# Designing a minibinder for a putative bacterial tRNA methyltransferase

The target is a putative bacterial tRNA (cytidine(34)-2'-O)-methyltransferase.

Target sequence: MPKVVLVHPLIPPNTGNVARTCAATQTELHLVAPLGFEISDRTVKRAGLDYWIYVNLHVHSCLDSFRLYHQQQGGRWIGFSTKGSKNYSHFQFQDNDWLLFGSETEGLPPDVIAECPATVHIPIAEPGVRSLNLSVSAAIGLFEARRQLGYLN

Starting binder sequence: MSEREESAELLEELDALVNRAEELHREKGEPFSGSVNRAKNFVNAKKVNPGMIMVEVKRRFIELMKKEIEELEQ

In silico complex, binder last:
């Protein structure tokens, strides 16, 4: 099943909402520090505390630690970016895919994008809207991958 | 008692309970439960990221591990 990765997330409620989505779907959630916040009862309380015990949570101290972990696990990095080369709904996802999402302000770091064998975007019909909320983007991407792979049945 | 100090004490307790639950599953020749695996990953995440302070989540994991150990020891 695809894994969700948040690289340098900045806003605690967004991470909490992604964690809830990952808990509900039994999806591994990987956080790559530095985070813009301390993970604490206070910072995650808004999204509810009871579901965190259902999150398969992995925290990596930095990008290099995540790279080493990934090398041992295998699978593709699929970068979600507004400048991604393919429409996410036309991209063929695989069970060993890692779905990478960047910070709320900067997106994925350029070196991480360069390491992704594929990048995808979620089309936004209104040109005045530059991006979706991080937790919304993660849910959309995860559920499309799950739909393609038969996890919605 | 500071939230950080309480969090450290709870982490030690949780780590010990996870190890005990893993031992009991091994003795029965069965795979670890989903909750044991999540608790183990949570303990490891805190060890790698000392800024992670989740006192109430740790208490909930401790309750789950104690319940699982009790059931396994029957």
């Amino acid at each position: 099943m695809p894994k969700v990765v948040l690289v340098h997330p900045l806003i605690p409620p967004n991470t909490g909402n992604v964690a809830r989505t990952c808990a509900a779907t039994q999806t591994e959630l990987h956080l790559v520090a530095p985070l813009g916040f301390e993970i604490s009862d206070r910072t995650v309380k808004r999204a509810g505390l009871d579901y965190w015990i259902y999150v398969n949570l992995h925290v990596h101290s930095c990008l290099d630690s995540f790279r080493l972990y990934h090398q041992q696990q295998g699978g593709r990095w699929i970068g979600f970016s507004t400048k991604g080369s393919k429409n996410y709904s036309h991209f063929q996802f695989q069970d060993n895919d890692w779905l990478l999402f960047g910070s709320e302000t900067e997106g994925l770091p350029p070196d991480v994008i360069a390491e992704c064998p594929a990048t995808v975007h979620i089309p936004i019909a209104e040109p005045g809207v530059r991006s979706l909320n991080l937790s919304v983007s993660a849910a959309i991407g995860l559920f499309e991958a799950r739909r393609q792979l038969g996890y919605l049945n | 008692m500071s939230e950080r100090e309480e969090s450290a004490e709870l982490l030690e307790e949780l780590d010990a309970l996870v190890n005990r639950a893993e031992e009991l599953h091994r003795e029965k020749g069965e795979p670890f439960s989903g909750s044991v695996n999540r608790a183990k990953n949570f303990v490891n995440a805190k060890k790698v990221n000392p800024g992670m302070i989740m006192v109430e989540v740790k208490r909930r994991f401790i309750e789950l591990m104690k319940k699982e150990i009790e059931e396994l020891e029957q």

No binding measurements were used here; every structure and every effect is a prediction.

Variant 1. The binder edits N41D/A45R/I53Y were made on the starting design, which served as the first reference, meaning the best design so far. In helix 2, N41 had hydrogen-bonded to target N56 and touched target H58, while A45 lay against target V59. The loop residue I53 had formed backbone hydrogen bonds with target I39 and D41. The variant was predicted to be strongly damaging and was dropped. It could not be placed reliably on the target. Aspartate lacks the amide donor of asparagine, and arginine needs far more room than alanine, but no single edit could be blamed.

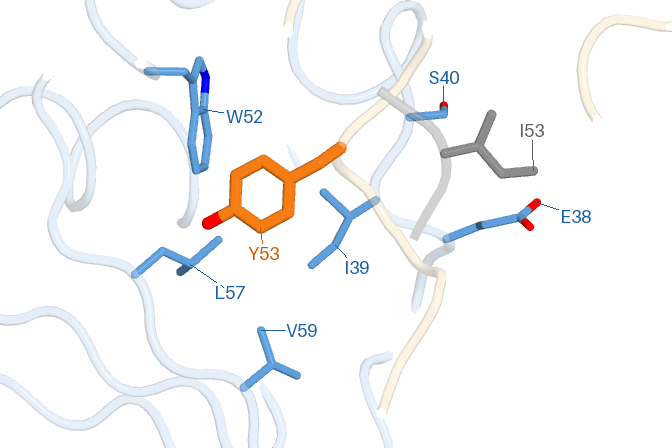
I53Y, with the variant laid onto the earlier pose, near target E38, I39, S40, W52, L57 and V59 (old side chain gray, new one orange, target residues blue). Throughout, dashed lines are the polar contacts of just the one model drawn; only those that persist from model to model count as bonds in the text.

Variant 2. M54F changed a binder loop residue that had rested against target I39, S40, V44 and W52. The edit was computed to be favorable, and the variant became the reference. F54 kept those neighbors and also reached target D41. A broad, rigid ring probably covered this largely nonpolar patch better than a flexible methionine did.

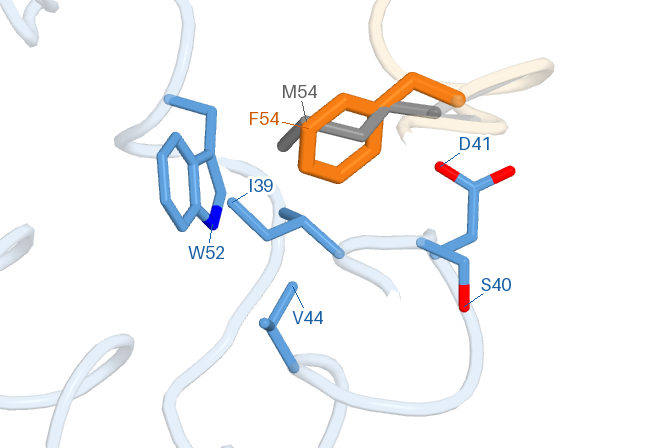
M54F with target I39, S40, D41, V44 and W52.

Variant 3. A45M/G51V enlarged two small binder residues. A45 had sat against target L57 and V59, and G51, in the loop, had only grazed target E38 and I39. The pair ranked far worse and was discarded. No dependable binding arrangement emerged. Methionine may have been too large for the gap beside the target strand, or the branched valine may have disfavored a loop shape that glycine allowed.

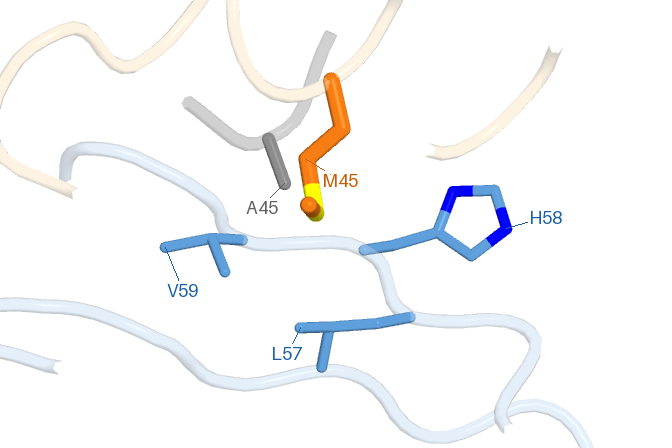
A45M beside target L57, H58 and V59.

Variant 4. F61N replaced a phenylalanine in binder helix 3 that had leaned on target W52 and I53. The predicted effect was strongly negative, so F61 stayed. The variant's position on the target became uncertain. Because this edit stood alone, it singled out position 61 as important. A small polar amide presumably could not replace the ring against these hydrophobic residues, or in the binder's own packing.

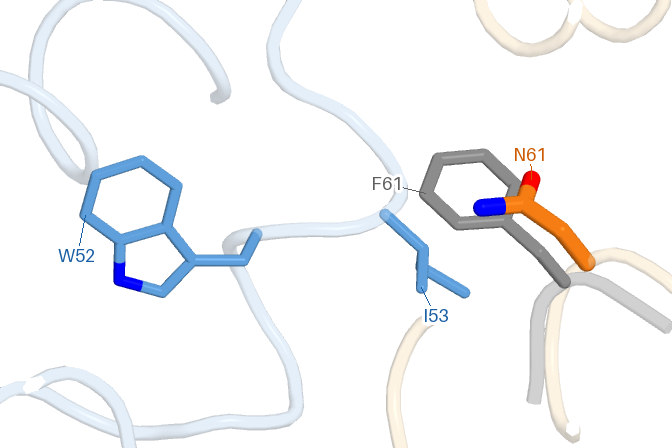
F61N with target W52 and I53.

Variant 5. V57I/F61E altered two residues of binder helix 3. V57 had contacted target L49 and W52, and F61 target W52 and I53. Together the edits were predicted to destabilize the complex severely, and neither was kept. Again the model gave no trustworthy placement. A charge in place of the F61 ring was the likelier cause, given variant 4, and the effect of V57I remained unknown.

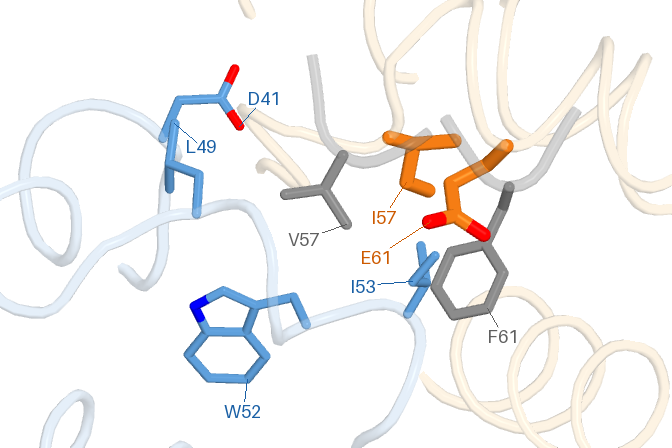
V57I/F61E, with the variant laid onto the earlier pose, near target D41, L49, W52 and I53.

Variant 6. E56Q/L64M made two conservative changes in binder helix 3. The backbone of E56 had hydrogen-bonded to target D41, and L64 had made marginal contact with target I53. The pair was predicted to be tolerated, without gain, and the reference stayed. Q56 preserved the bond and touched target D41 and L49, while M64 settled more fully against target I53. A backbone bond can survive a change of side chain, and the extra contacts evidently added little.

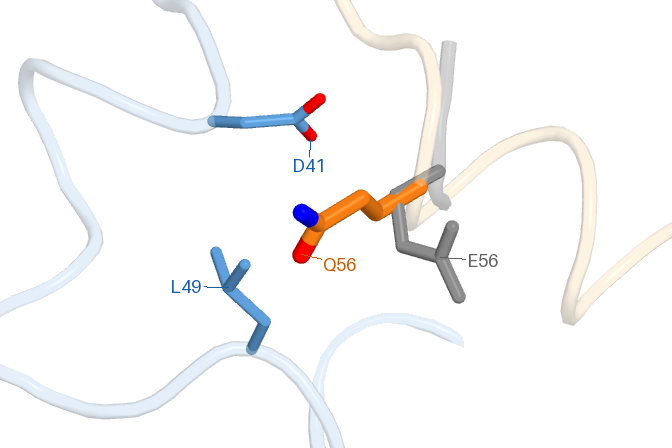
E56Q with target D41 and L49.

Variant 7. V55I added a methylene group at the start of binder helix 3, where V55 had used its backbone to hydrogen-bond to target D41. The variant ranked about level with the reference and was not adopted. I55 made the same bond and nothing new, which suggested that the target recognized mainly the main chain here.

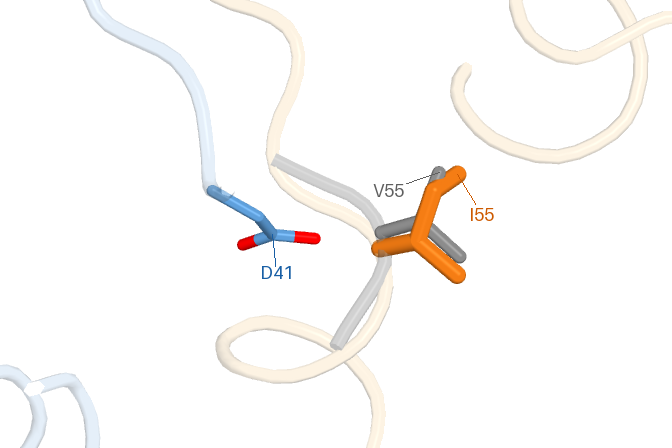
V55I with target D41.

Variant 8. K46L/N49E changed binder K46, a helix 2 residue with no lasting target contact, and N49, a loop residue that had lain against target V59. The predicted effect was strongly positive, and both edits entered the reference. L46 still made no steady contact, and E49 only brushed target A33 and V59. Binder M52 gained contact with target V59 and binder I53 with target S40, while binder F54 lost target S40, D41 and V44. These contacts did not explain so large a gain. The edits may have steadied the end of helix 2 and the loop, but their separate contributions were unknown.

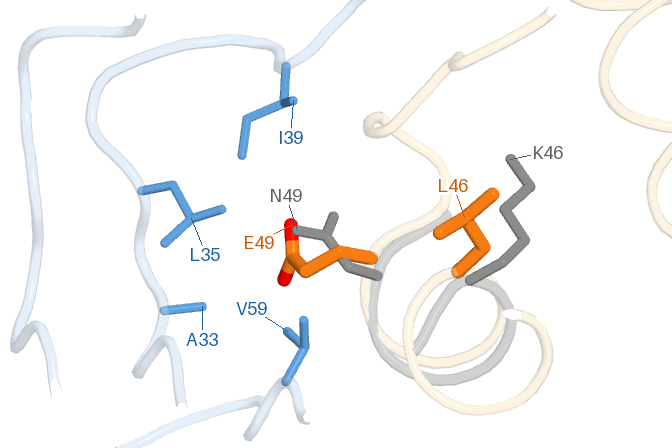
K46L/N49E with target A33, L35, I39 and V59.

Variant 9. M52Y put an aromatic ring in the binder loop, where methionine had touched target I39 and V59. It was computed to be unfavorable, so M52 remained. Y52 kept both partners and added target L35. Binder I53 also gained a backbone bond with target D41, and binder E56 a contact with target L49. More contacts thus did not make a better design. Perhaps the stiff ring and its hydroxyl suited these aliphatic residues less well than an adaptable methionine.

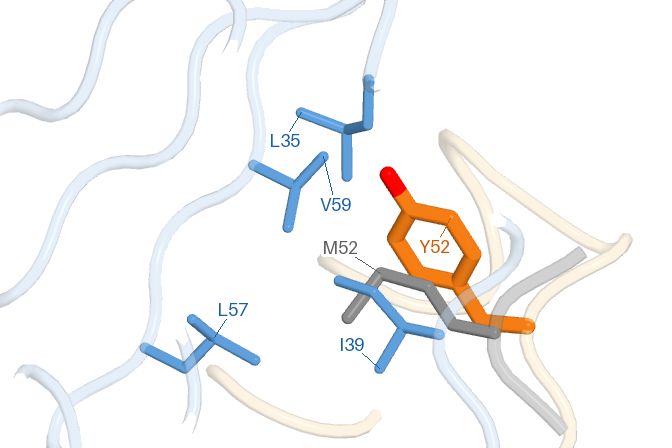
M52Y with target L35, I39, L57 and V59.

Variant 10. R38E/R60Q removed two binder arginines. R38, in helix 2, had hydrogen-bonded to the backbone of target I53 and lain along target Y54 and V55. R60, in helix 3, had rested on target I53. The variant ranked much worse and was set aside. How it would sit on the target was unresolved. Glutamate cannot donate a hydrogen bond to a backbone carbonyl as arginine can, which offered a plausible cause, although R60Q may have contributed.

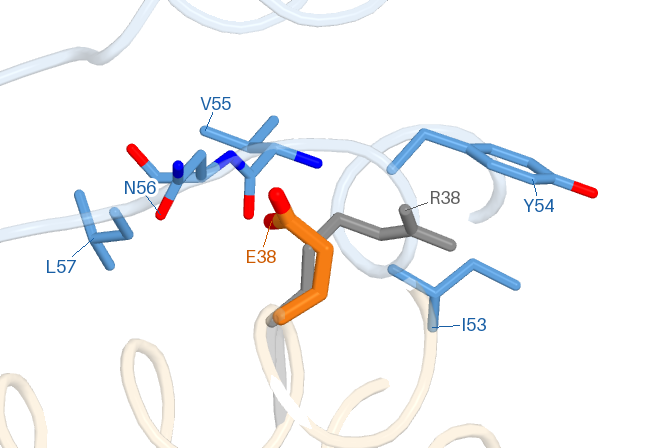
R38E, with the variant laid onto the earlier pose, near target I53, Y54, V55, N56 and L57.

Variant 11. F42Y/E49S changed two binder residues with only light contacts, F42 in helix 2 to target L57 and E49 in the loop to target A33 and V59. The combination was predicted to be highly damaging, and the reference was retained. Y42 still grazed target L57, and S49 only target V59. Binder V48 lost target H60 and binder I53 lost target S40, while binder F54 gained target V44 and binder E56 target L49. Such modest shifts hardly accounted for the loss. A poorly accommodated hydroxyl at 42 or the removal of E49 could have been responsible.

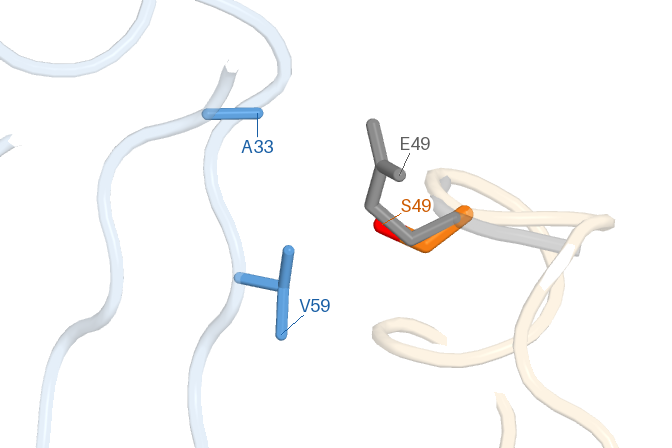
E49S with target A33 and V59.

Variant 12. P31K/K67E changed a loop residue and a helix 3 residue of the binder, neither in steady contact with the target. The predicted effect was neutral, and the edits were not carried forward. The new side chains also stayed off the target, which probably explained the indifference. Elsewhere, binder I53 traded its contact with target S40 for a backbone bond with target D41, and binder F54 regained target S40 and V44.

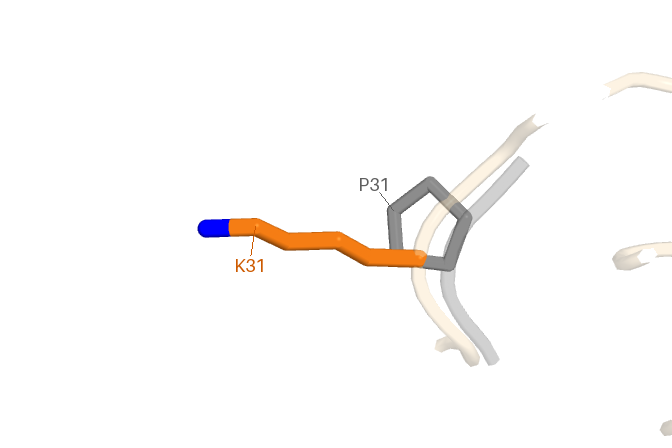
P31K, with no target residue close enough to be drawn.

Variant 13. V55I was tried again, now on the reference containing K46L/N49E, in which the backbone of binder V55 still bonded to target D41. It was predicted to be tolerated but brought no advantage, so valine stayed. I55 preserved the bond, again consistent with a main-chain role.

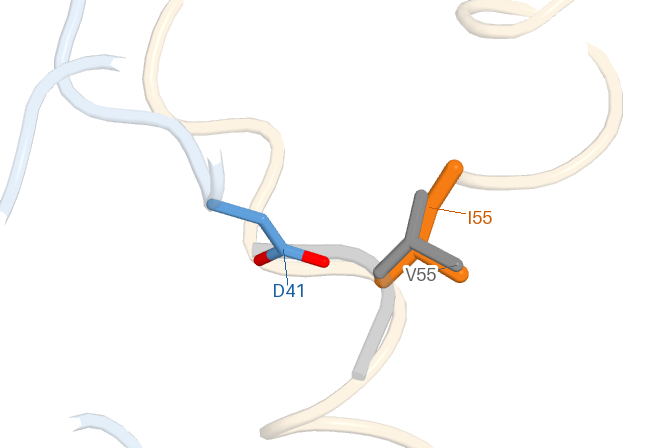
V55I beside target D41.

Variant 14. R38L/F54L/L64I changed three parts of the binder. R38 had bonded to the backbone of target I53 and touched target Y54 and V55. F54 had contacted target I39 and W52, and L64 target I53. The set was computed to be very unfavorable and was rejected. No reliable complex was obtained. Leucine could supply neither the hydrogen bond of R38 nor the broad face of F54, and isoleucine suits a helix less well than leucine, so any of the edits might have mattered.

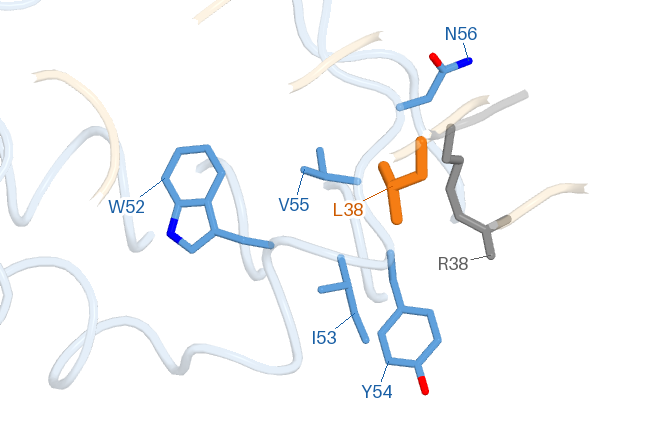
R38L with target W52, I53, Y54, V55 and N56.

Variant 15. F32P/V55I/K58L combined a binder loop edit with two in helix 3. F32 and K58 had made no persistent target contact, and V55 had its backbone bond to target D41. The variant was predicted to stabilize the complex and became the reference, with all three edits. P32 and L58 stayed off the target, and I55 kept the bond. Binder F42 now lay against target L57 and binder F54 against target S40. Binder I53 shifted its backbone bonding from target I39 to D41 and lost target S40. Since V55I alone had been neutral, the gain probably involved F32P or K58L, perhaps through a stiffer loop or better internal packing.

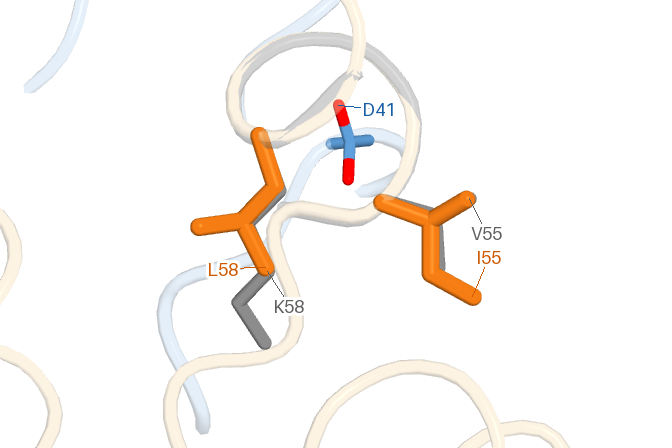
V55I and K58L with target D41.

Variant 16. F54R/R60L/L64Y changed binder F54, which had by then contacted target I39, S40, D41, V44 and W52, together with R60 and L64, which had both touched target I53. The variant ranked worse and was not kept. R54 hydrogen-bonded to target S40 and to the backbone of target D41, R42 and V44, but left target I39 and W52. L60 moved to target R46 and L49, while Y64 stayed on target I53. Binder I53 and I55 lost their backbone bonds to target D41. The new polar contacts, and some added packing on target L49 and W52, apparently did not repay these losses, though no edit was isolated.

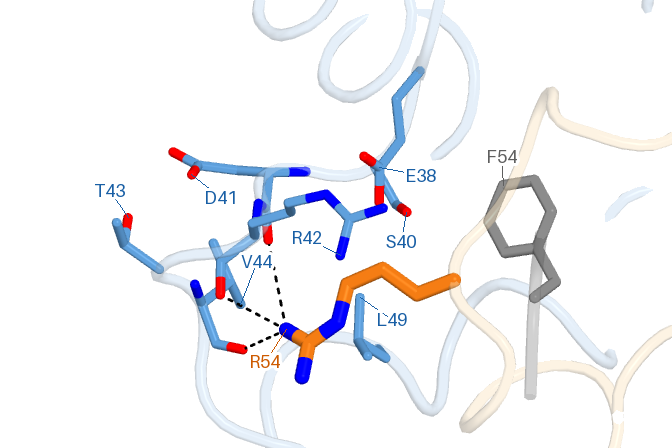
F54R with target E38, S40, D41, R42, T43, V44 and L49.

Variant 17. R38Q/A45S/F54L altered three binder contact residues. R38 had bonded to the backbone of target I53 and lain along target Y54, V55 and N56. A45 had touched target L57 and V59, and F54 had spanned target I39, S40, D41, V44 and W52. The predicted effect was strongly negative, and the reference stood. Q38 bonded to the backbone of target Y54 and touched only that residue. S45 kept its neighbors and added hydrogen bonds to their backbone, while L54 reached only target I39 and S40. Reduced coverage at 38 and 54 probably outweighed the new bonds, but the edits could not be separated.

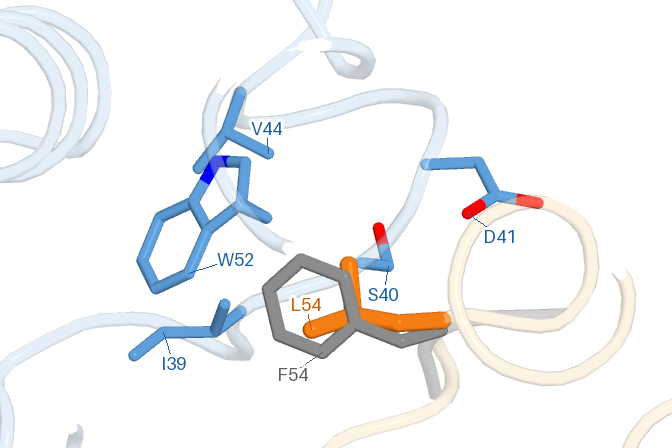
F54L with target I39, S40, D41, V44 and W52.

The best design overall was variant 15, carrying F32P/K46L/N49E/M54F/V55I/K58L. It ranked far better than the starting design, and its interface was predicted with confidence.

Final binder sequence: MSEREESAELLEELDALVNRAEELHREKGEPPSGSVNRAKNFVNALKVEPGMIFIEVLRRFIELMKKEIEELEQ

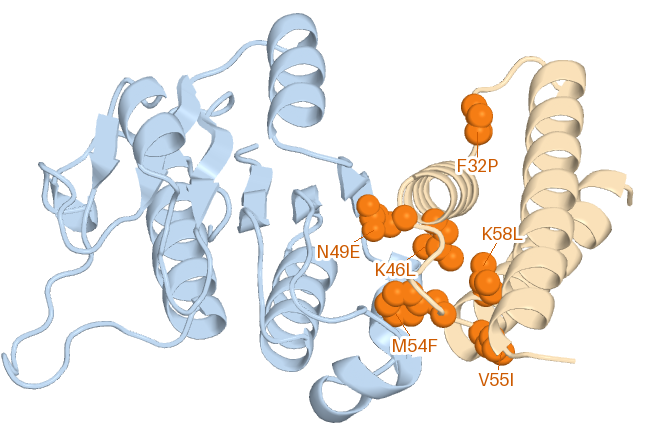
The whole final complex, with the target pale blue, the binder pale orange and the side chains that differ from the start as orange spheres.

The predictions favored a binder that covered the target's hydrophobic residues with well-fitted nonpolar side chains. The clearest cases were phenylalanine at binder 54, against target I39, V44 and W52, phenylalanine at 61, against target I53, and methionine rather than tyrosine at 52, beside target V59. Binder V57 on target W52, and R60 and L64 on target I53, completed that surface. Target D41 anchored the backbone of binder 53 and 55 to 57, and conservative side-chain changes at 55 and 56 were tolerated.

Along the target's I53 to S61 stretch, the favored design kept a long hydrogen-bond donor at binder R38, an amide at N41 for target N56, a small A45, and nonpolar F42 and V48. The case for these was weaker, since none was changed alone. L46 with E49, and P32 with I55 and L58, were favored as groups, possibly for shaping the binder itself.

The predictions argued against polar residues at binder 61 and tyrosine at 52. Less directly, they argued against replacing R38 or F54, adding bulk at 45 or 51, and pairing F42Y with E49S. Added contacts or hydrogen bonds were not in themselves a sign of stronger predicted binding.